A surface rich in lysine and arginine poses an awkward problem for a binder. These long, flexible side chains are comfortable in water, and burying them has a cost that new contacts must repay. The site considered here, on a putative bacterial XRE family transcriptional regulator, spreads such residues over loops and adjoining helices, among a few acidic and hydrophobic ones. The binder is a nanobody, numbered sequentially along its chain. All structures and effects on binding come from a model, with no experiment behind them.

Target sequence: MKHVKTRPKSIFAPRYIQFISDLVKIRKKKNWSQRKLAEVAKVSNCFIGRTETKERRLDLIETIDLMKHLGLSKAEIIKKIGKLL

Starting nanobody: QVQLQESGGGLVQAGGSLRLSCAASGRTLSDYDVGWFRQAPGKEREFVAAIIRRSGTTNYADSVKGRFTISRDNAKNTVYLQMNSLKPEDTAVYYCAAAESLSSTDVKVYWGQGTQVTVSS

Here is the predicted structure of the unmutated complex.
């Protein structure tokens, strides 16, 4: 087997783009800067910045933790992940 | 490493068409995921369309599906965005972007300079 089907990188993956866009909207609705979110989530400003530009892809646990730090309830997290199905 | 040059922008009436080009030098575009973003004044840059390295699989934002078509000409090392049925809300600076993997989680993105598209009503 020489080649496998290639999937788009995060910046060009529509489901991922929309998911990150939704998280950015939540941060902005709270009137939080990226710096404020980084402080709350105990990560670098660079991590938040690159995540929001989709240059750094979140894994599953990072995604869940970030949503918790954004103040999403368990039910809201399940609903947002369900949209990816 | 890869340098991107957009062209084809301009003024067009609503309902009209434009074709944008993104020509690359330095590297072969078929090795990159390549796409278009746009940014209207006072708004955030938003995804428009992408064509996936090698396979040529395409992805589109919902707002442009059925109206815009992305394609690639490997011989010319150029990616195109055919924009049909243009609306005033399509008015923006359009940017070409190419992405390569740095790791399993990180990419490097190369941006063109942008080309202005203005759709009058």
């Amino acid at each position: 087997m020489k080649h496998v089907k290639t999937r788009p990188k995060s910046i060009f993956a529509p489901r991922y783009i929309q998911f990150i866009s939704d998280l950015v909207k939540i941060r902005k609705k709270k009137n939080w800067s990226q710096r404020k979110l980084a402080e709350v989530a105990k990560v670098s400003n660079c991590f938040i910045g690159r995540t929001e530009t989709k240059e750094r892809r979140l894994d599953l646990i990072e995604t869940i933790d970030l949503m918790k730090h954004l103040g999403l309830s368990k039910a809201e997290i399940i609903k947002k992940i369900g949209k990816l199905l | 490493q890869v340098q991107l040059q957009e062209s084809g922008g301009g003024l067009v009436q609503a309902g009209g068409s434009l074709r944008l080009s993104c020509a690359a030098s330095g590297r072969t575009l078929s090795d990159y995921d390549v796409g278009w973003f746009r940014q209207a004044p006072g708004k955030e840059r938003e995804f428009v369309a992408a064509i996936i390295r090698r396979s040529g699989t395409t992805n589109y934002a919902d707002s442009v599906k059925g109206r815009f078509t992305i394609s690639r000409d490997n011989a010319k090392n150029t990616v195109y965005l055919q924009m049909n049925s243009l609306k005033p809300e399509d008015t923006a600076v359009y940017y070409c972007a190419a992405a390569e993997s740095l790791s399993s989680t990180d990419v490097k993105v190369y941006w063109g300079q942008g080309t202005q598209v203005t759709v009058s009503s």

At the start, the nanobody's F37, F47, A50 and A99 gather around the target's F12, while CDR3 forms backbone hydrogen bonds with the target's E55 and R57. Each variant is made from the best design so far and compared with it, and every swap is in the nanobody.

## Variant 1: G35R

G35R, in CDR1, reduces predicted binding. The original glycine only grazes the target's F12. With arginine, the model cannot place the nanobody reliably, so there are no new contacts to read. A long, charged side chain probably fits poorly beside this aromatic ring, and glycine stays.

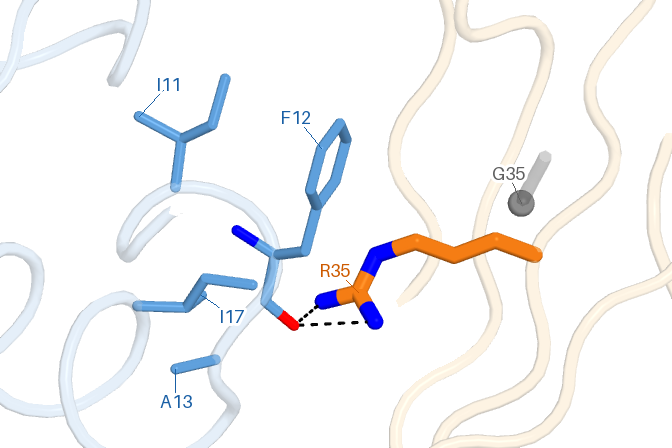
G35R near the target's I11, F12 and I17, with the old side chain in gray, the new one in orange and target residues in blue. Each close-up shows one of several predicted models, with close polar atoms joined by dashes; a bond that most other predictions lack is treated as absent in the text.

## Variant 2: G35A and R53F

With G35A and the CDR2 swap R53F, predicted binding is weaker. R53 originally rests against the target's T6, close to the like charge of its K9. Phenylalanine removes that charge, while alanine adds a methyl group near the target's F12. No dependable complex emerges to show which swap is responsible, and neither is kept.

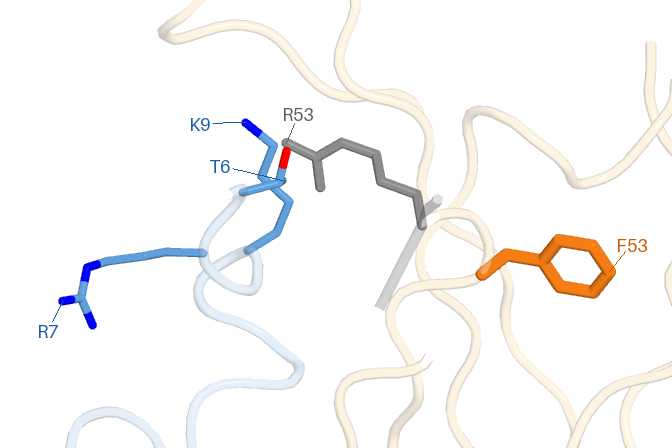
R53F beside the target's T6, R7 and K9, with the variant overlaid on the earlier design's pose.

## Variant 3: G35Y and S101D

Combining G35Y with S101D in CDR3 is computed to be unfavorable, and both are dropped. S101 starts out hydrogen-bonded to the target's K9, but the variant's placement is too uncertain to say what aspartate does. Every variant that enlarges G35 has now fared worse, suggesting little room there, although only arginine is tested alone.

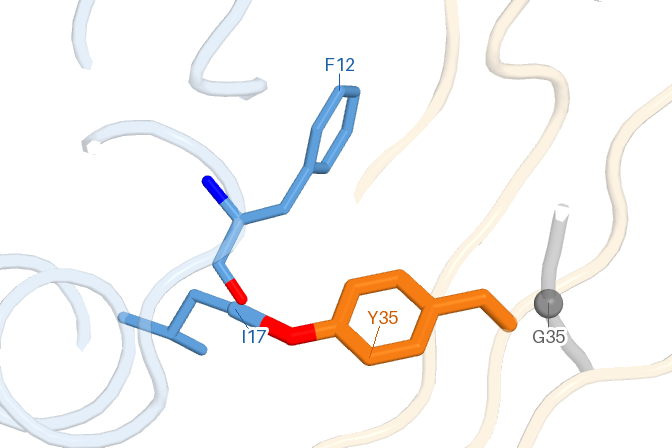
G35Y near the target's F12 and I17.

## Variant 4: D33Y and N59Q

The modelled interface deteriorates with D33Y in CDR1 and N59Q in CDR2. D33 hydrogen-bonds to the backbone of the target's K9 and lies against its F12, whereas N59 only brushes the target's P8 and F12. A bulky ring may disturb that short polar link, but without a trustworthy complex this remains an inference. The pair is discarded.

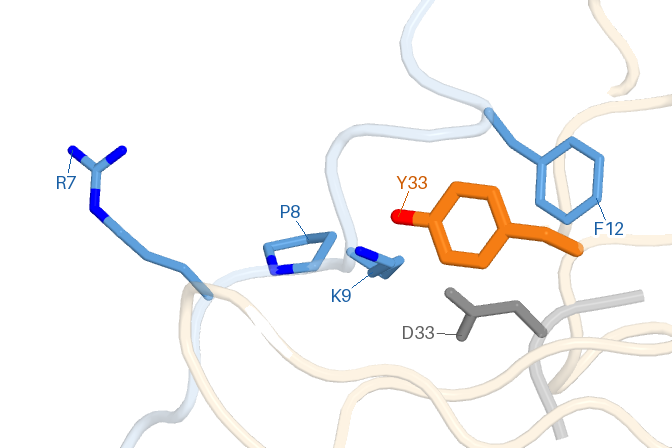
D33Y among the target's R7, P8, K9 and F12.

## Variant 5: I52W and R54S

The CDR2 swaps I52W and R54S leave predicted binding essentially unchanged. I52 contacts the target's T6 and P8, while tryptophan reaches P8 and F12. Nanobody position 54 has no lasting contact in either form. Elsewhere, V109 gains a backbone hydrogen bond to the target's E55, but D33 and S101 lose their bonds to its K9, and R53 leaves its T6. Gains and losses seem to cancel, and the starting design stands.

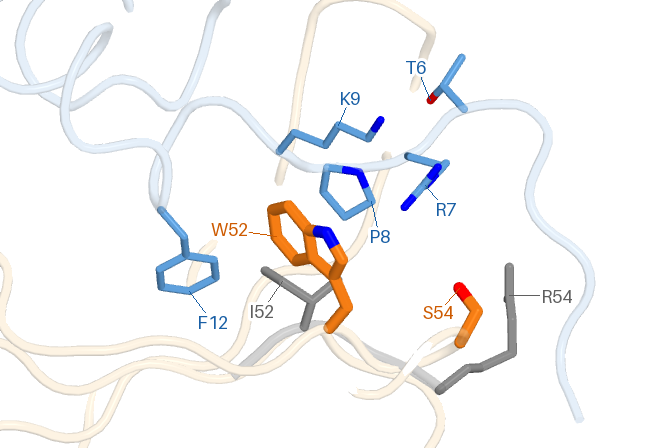
I52W and R54S, with the target's T6, P8 and F12.

## Variant 6: D33F and V109F

D33F together with V109F in CDR3 gives a predicted loss. Phenylalanine cannot reproduce the side-chain hydrogen bond from D33 to the target's K9 backbone. It is also much larger than V109, which sits against the target's I11 and E55. Either could matter, since the model settles on no clear arrangement, and neither is retained.

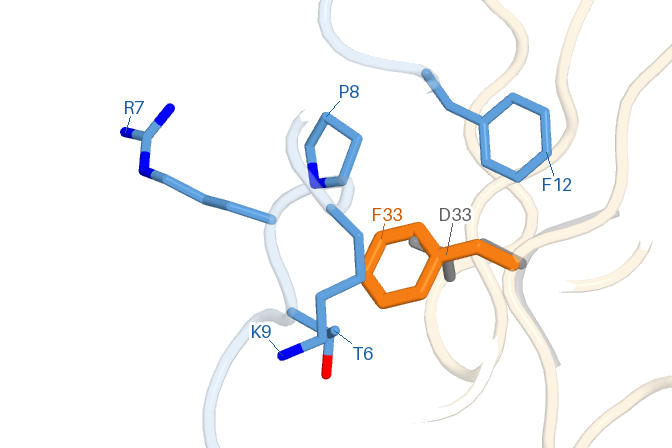
D33F near the target's P8, K9 and F12, with the variant superimposed on the earlier design's pose.

## Variant 7: N59Q and S101A

Predicted binding is reduced by N59Q with S101A. Glutamine lengthens a side chain at the edge of the target's P8 and F12, and alanine removes the hydroxyl that bonds to its K9. Losing that polar partner is a plausible cause, but the complex is uncertain, and N59Q also appeared in an earlier unfavorable pair. Both are set aside.

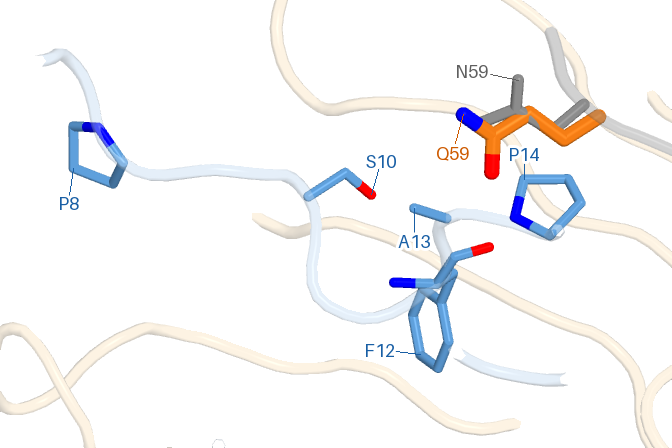
N59Q near the target's P8, F12 and P14.

## Variant 8: S104Y and V107T

The CDR3 pair S104Y and V107T weakens predicted binding and is not kept. S104 bonds through its backbone to the target's R57. V107 lies against the target's K9 and E55 and pairs with the E55 backbone. Threonine has nearly the shape of valine but replaces a methyl with a hydroxyl, which may suit this spot less well. The variant yields no reliable contacts to check.

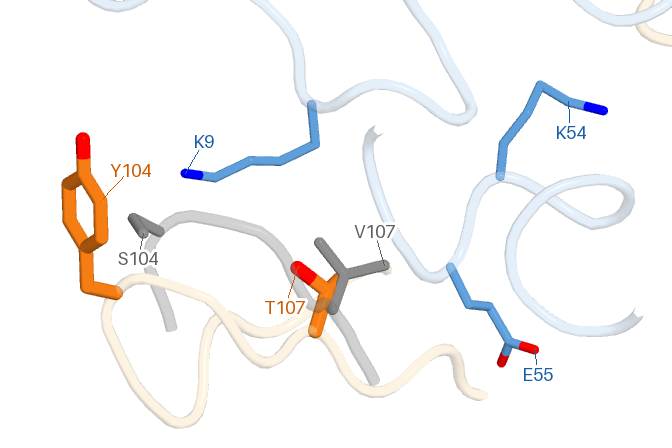
V107T and S104Y, with the target's K9, K54 and E55, shown on the earlier design's pose.

## Variant 9: I52R and V107T

Pairing I52R with V107T is also computed to be unfavorable. Arginine puts positive charge where isoleucine met the target's T6 and P8, on an already basic loop. The placement is again doubtful. V107T recurs in a weaker variant but is never isolated, and the starting design remains the best so far.

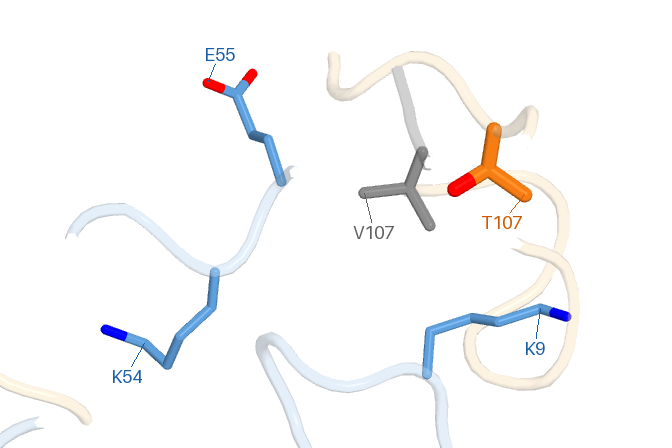
V107T by the target's K9, K54 and E55, with the variant laid over the earlier design's pose.

## Variant 10: V107I

V107I improves predicted binding. Isoleucine preserves valine's contacts with the target's K9 and E55, including the backbone pairing. It also reaches the target's I11, and its backbone gains a hydrogen bond to the target's R50. One extra carbon probably fills nonpolar space while keeping the branched shape that favors an extended backbone. This swap is carried forward.

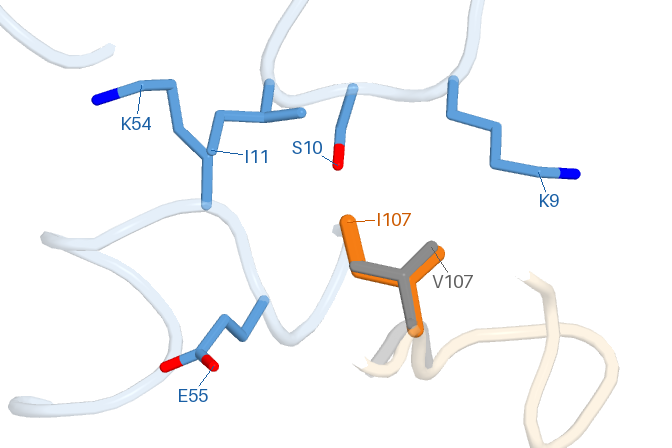
V107I beside the target's K9, I11 and E55.

## Variant 11: S101D and T105K

With S101D and T105K, both in CDR3, the modelled interface improves. Where serine offered a hydrogen bond to the target's K9, aspartate forms salt bridges with its K9 and R57. K105 keeps threonine's backbone pairing with R57 and adds salt bridges to the target's D59 and E62, despite approaching the like charge of its R56.

Charge matching appears to outweigh the lost contacts of D106 with the target's R56 and of W111 with its I11. Both swaps are kept, with credit undivided. In hindsight, G35Y is the likelier problem in variant 3.

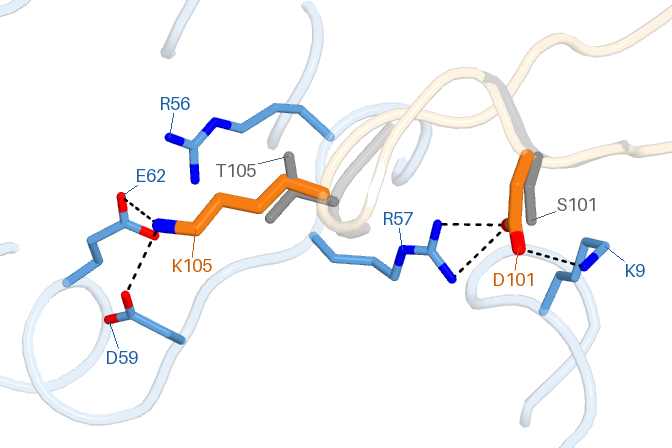
T105K and S101D, with the target's K9, R56, R57, D59 and E62.

## Variant 12: D33Y and R53K

D33Y with R53K brings a large predicted loss. Tyrosine still touches the target's F12 but gives up aspartate's contact and hydrogen bond with its K9. In the best design so far, R53 meets the target's T6 and K9 and bonds to its R7 backbone, whereas lysine holds none of these.

The nanobody's F47 and N59 gain contacts with the target's P14 and P8, respectively, but E44 loses its salt bridge to the target's K28, and A99 and V109 also lose contacts. The nanobody seems to shift, and both swaps are rejected.

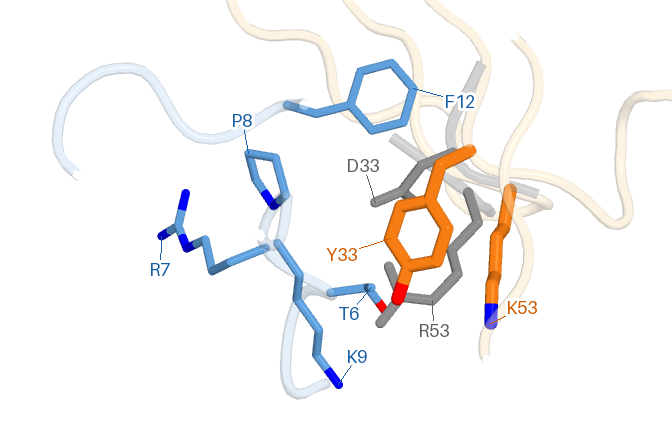
D33Y and R53K along the target's T6, R7, K9 and F12.

## Variant 13: S103R

Predicted binding is much weaker with S103R in CDR3. Serine lightly touches the target's R57, while arginine finds no stable partner. The nanobody's K105 even gains contacts with the target's R57 and D59, so the contacts do not explain the size of the loss. Repulsion near a basic surface is one possibility, and serine stays.

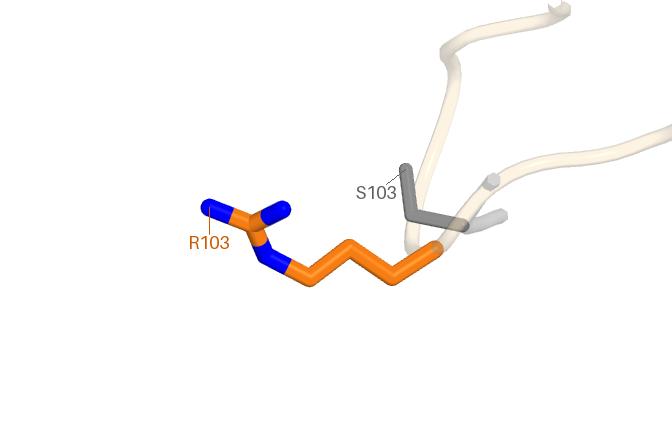
S103R, with no target residue close enough to be drawn.

## Variant 14: R53V and D106Y

R53V with D106Y in CDR3 produces a predicted gain. Valine abandons arginine's contacts but removes a positive charge near the target's K9. Tyrosine trades a salt bridge with the target's R50 for packing against its R50 and R56, plus a hydrogen bond to R56. Aromatic rings often sit well against arginine's flat guanidinium group.

Elsewhere, I52 and A97 gain contacts with the target's R7 and F12, respectively, while A99 loses its K9 and V109 its E55. Both swaps are carried forward, their separate effects unknown. Since R53's contacts prove expendable here, suspicion in variant 12 falls more on D33Y.

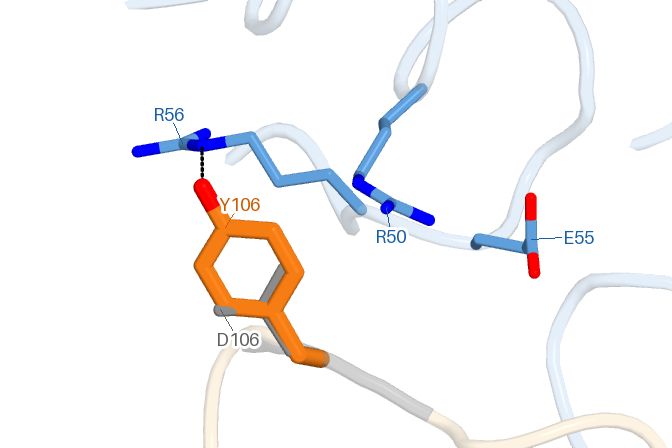
D106Y beside the target's R50, E55 and R56.

## Variant 15: E100T and S104D

Predicted binding is about the same after the CDR3 swaps E100T and S104D. Glutamate and threonine at position 100 both merely skim the target's K9. Position 104 bonds to the target's R57 through its backbone, which aspartate supplies just as serine does, and the added charge forms no salt bridge. Neither swap is adopted.

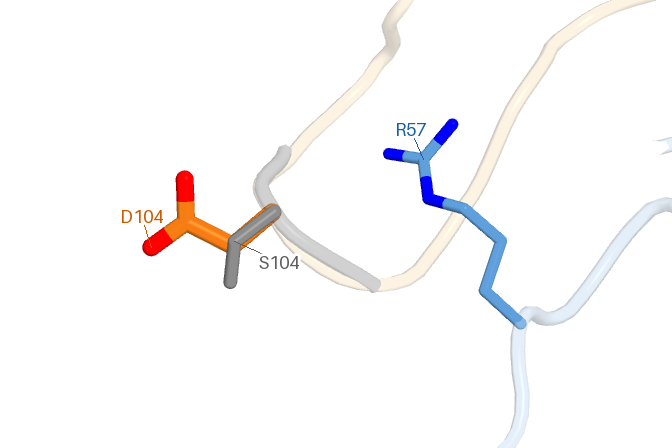
S104D next to the target's R57.

## Variant 16: S104D and K105T

S104D with K105T leaves predicted binding effectively unchanged, so neither is kept. Both positions retain their backbone bonds to the target's R57. Threonine loses the salt bridges to the target's D59 and E62, but rests against its R56 without a charge conflict. Those bridges thus look dispensable in this setting, hinting that D101 mattered more in variant 11.

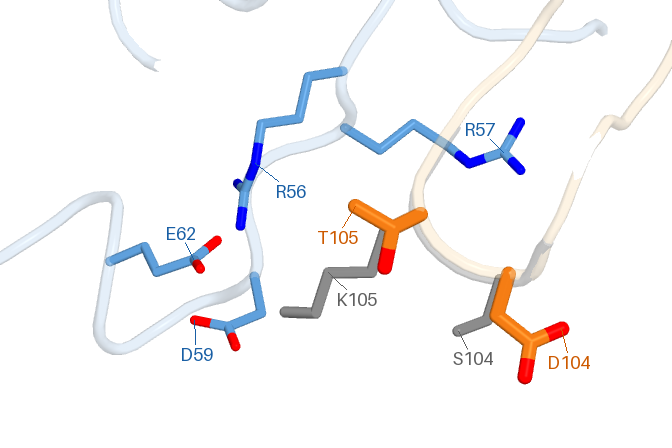
K105T and S104D, with the target's R56, R57, D59 and E62.

## What the target asks of a binder

The best design overall is variant 14, carrying R53V, S101D, K105 in place of T105, D106Y and V107I. Its predicted binding is far stronger than that of the starting nanobody, although the modelled interface is only moderately certain.

Final nanobody: QVQLQESGGGLVQAGGSLRLSCAASGRTLSDYDVGWFRQAPGKEREFVAAIIVRSGTTNYADSVKGRFTISRDNAKNTVYLQMNSLKPEDTAVYYCAAAEDLSSKYIKVYWGQGTQVTVSS

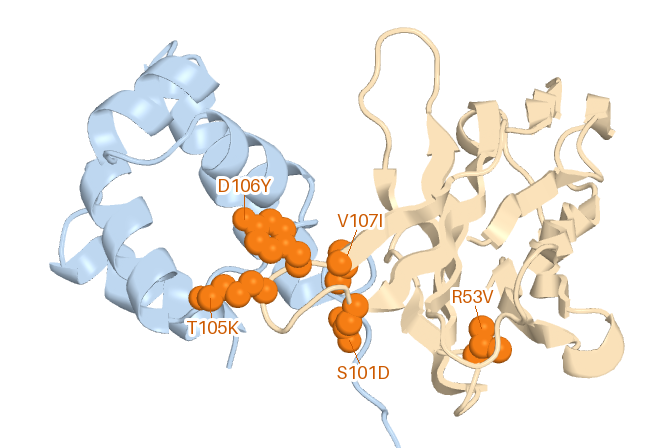
The whole final complex, with the target in pale blue, the binder in pale orange and side chains that differ from the start as orange spheres.

The predictions favor a close nonpolar fit around the target's I11 and F12, supplied by the nanobody's F37, F47, A50, A97, A99, I107 and V109. Isoleucine at 107 is the only gain isolated by a single swap. They also favor CDR3 backbone bonds to the target's E55 and R57, with some freedom of side chain at nanobody positions 104 and 105.

The target's basic residues are met by acids: the nanobody's D33 at K5 and the K9 backbone, D101 at K9 and R57, and E44 at K28. Tyrosine at 106, against the target's R50 and R56, is favored in combination with a neutral valine at 53.

The predictions argue against arginine at nanobody positions 35 and 103. On weaker evidence from paired swaps, they also discourage other enlargements of G35, aromatic replacements for D33 and a polar threonine at 107.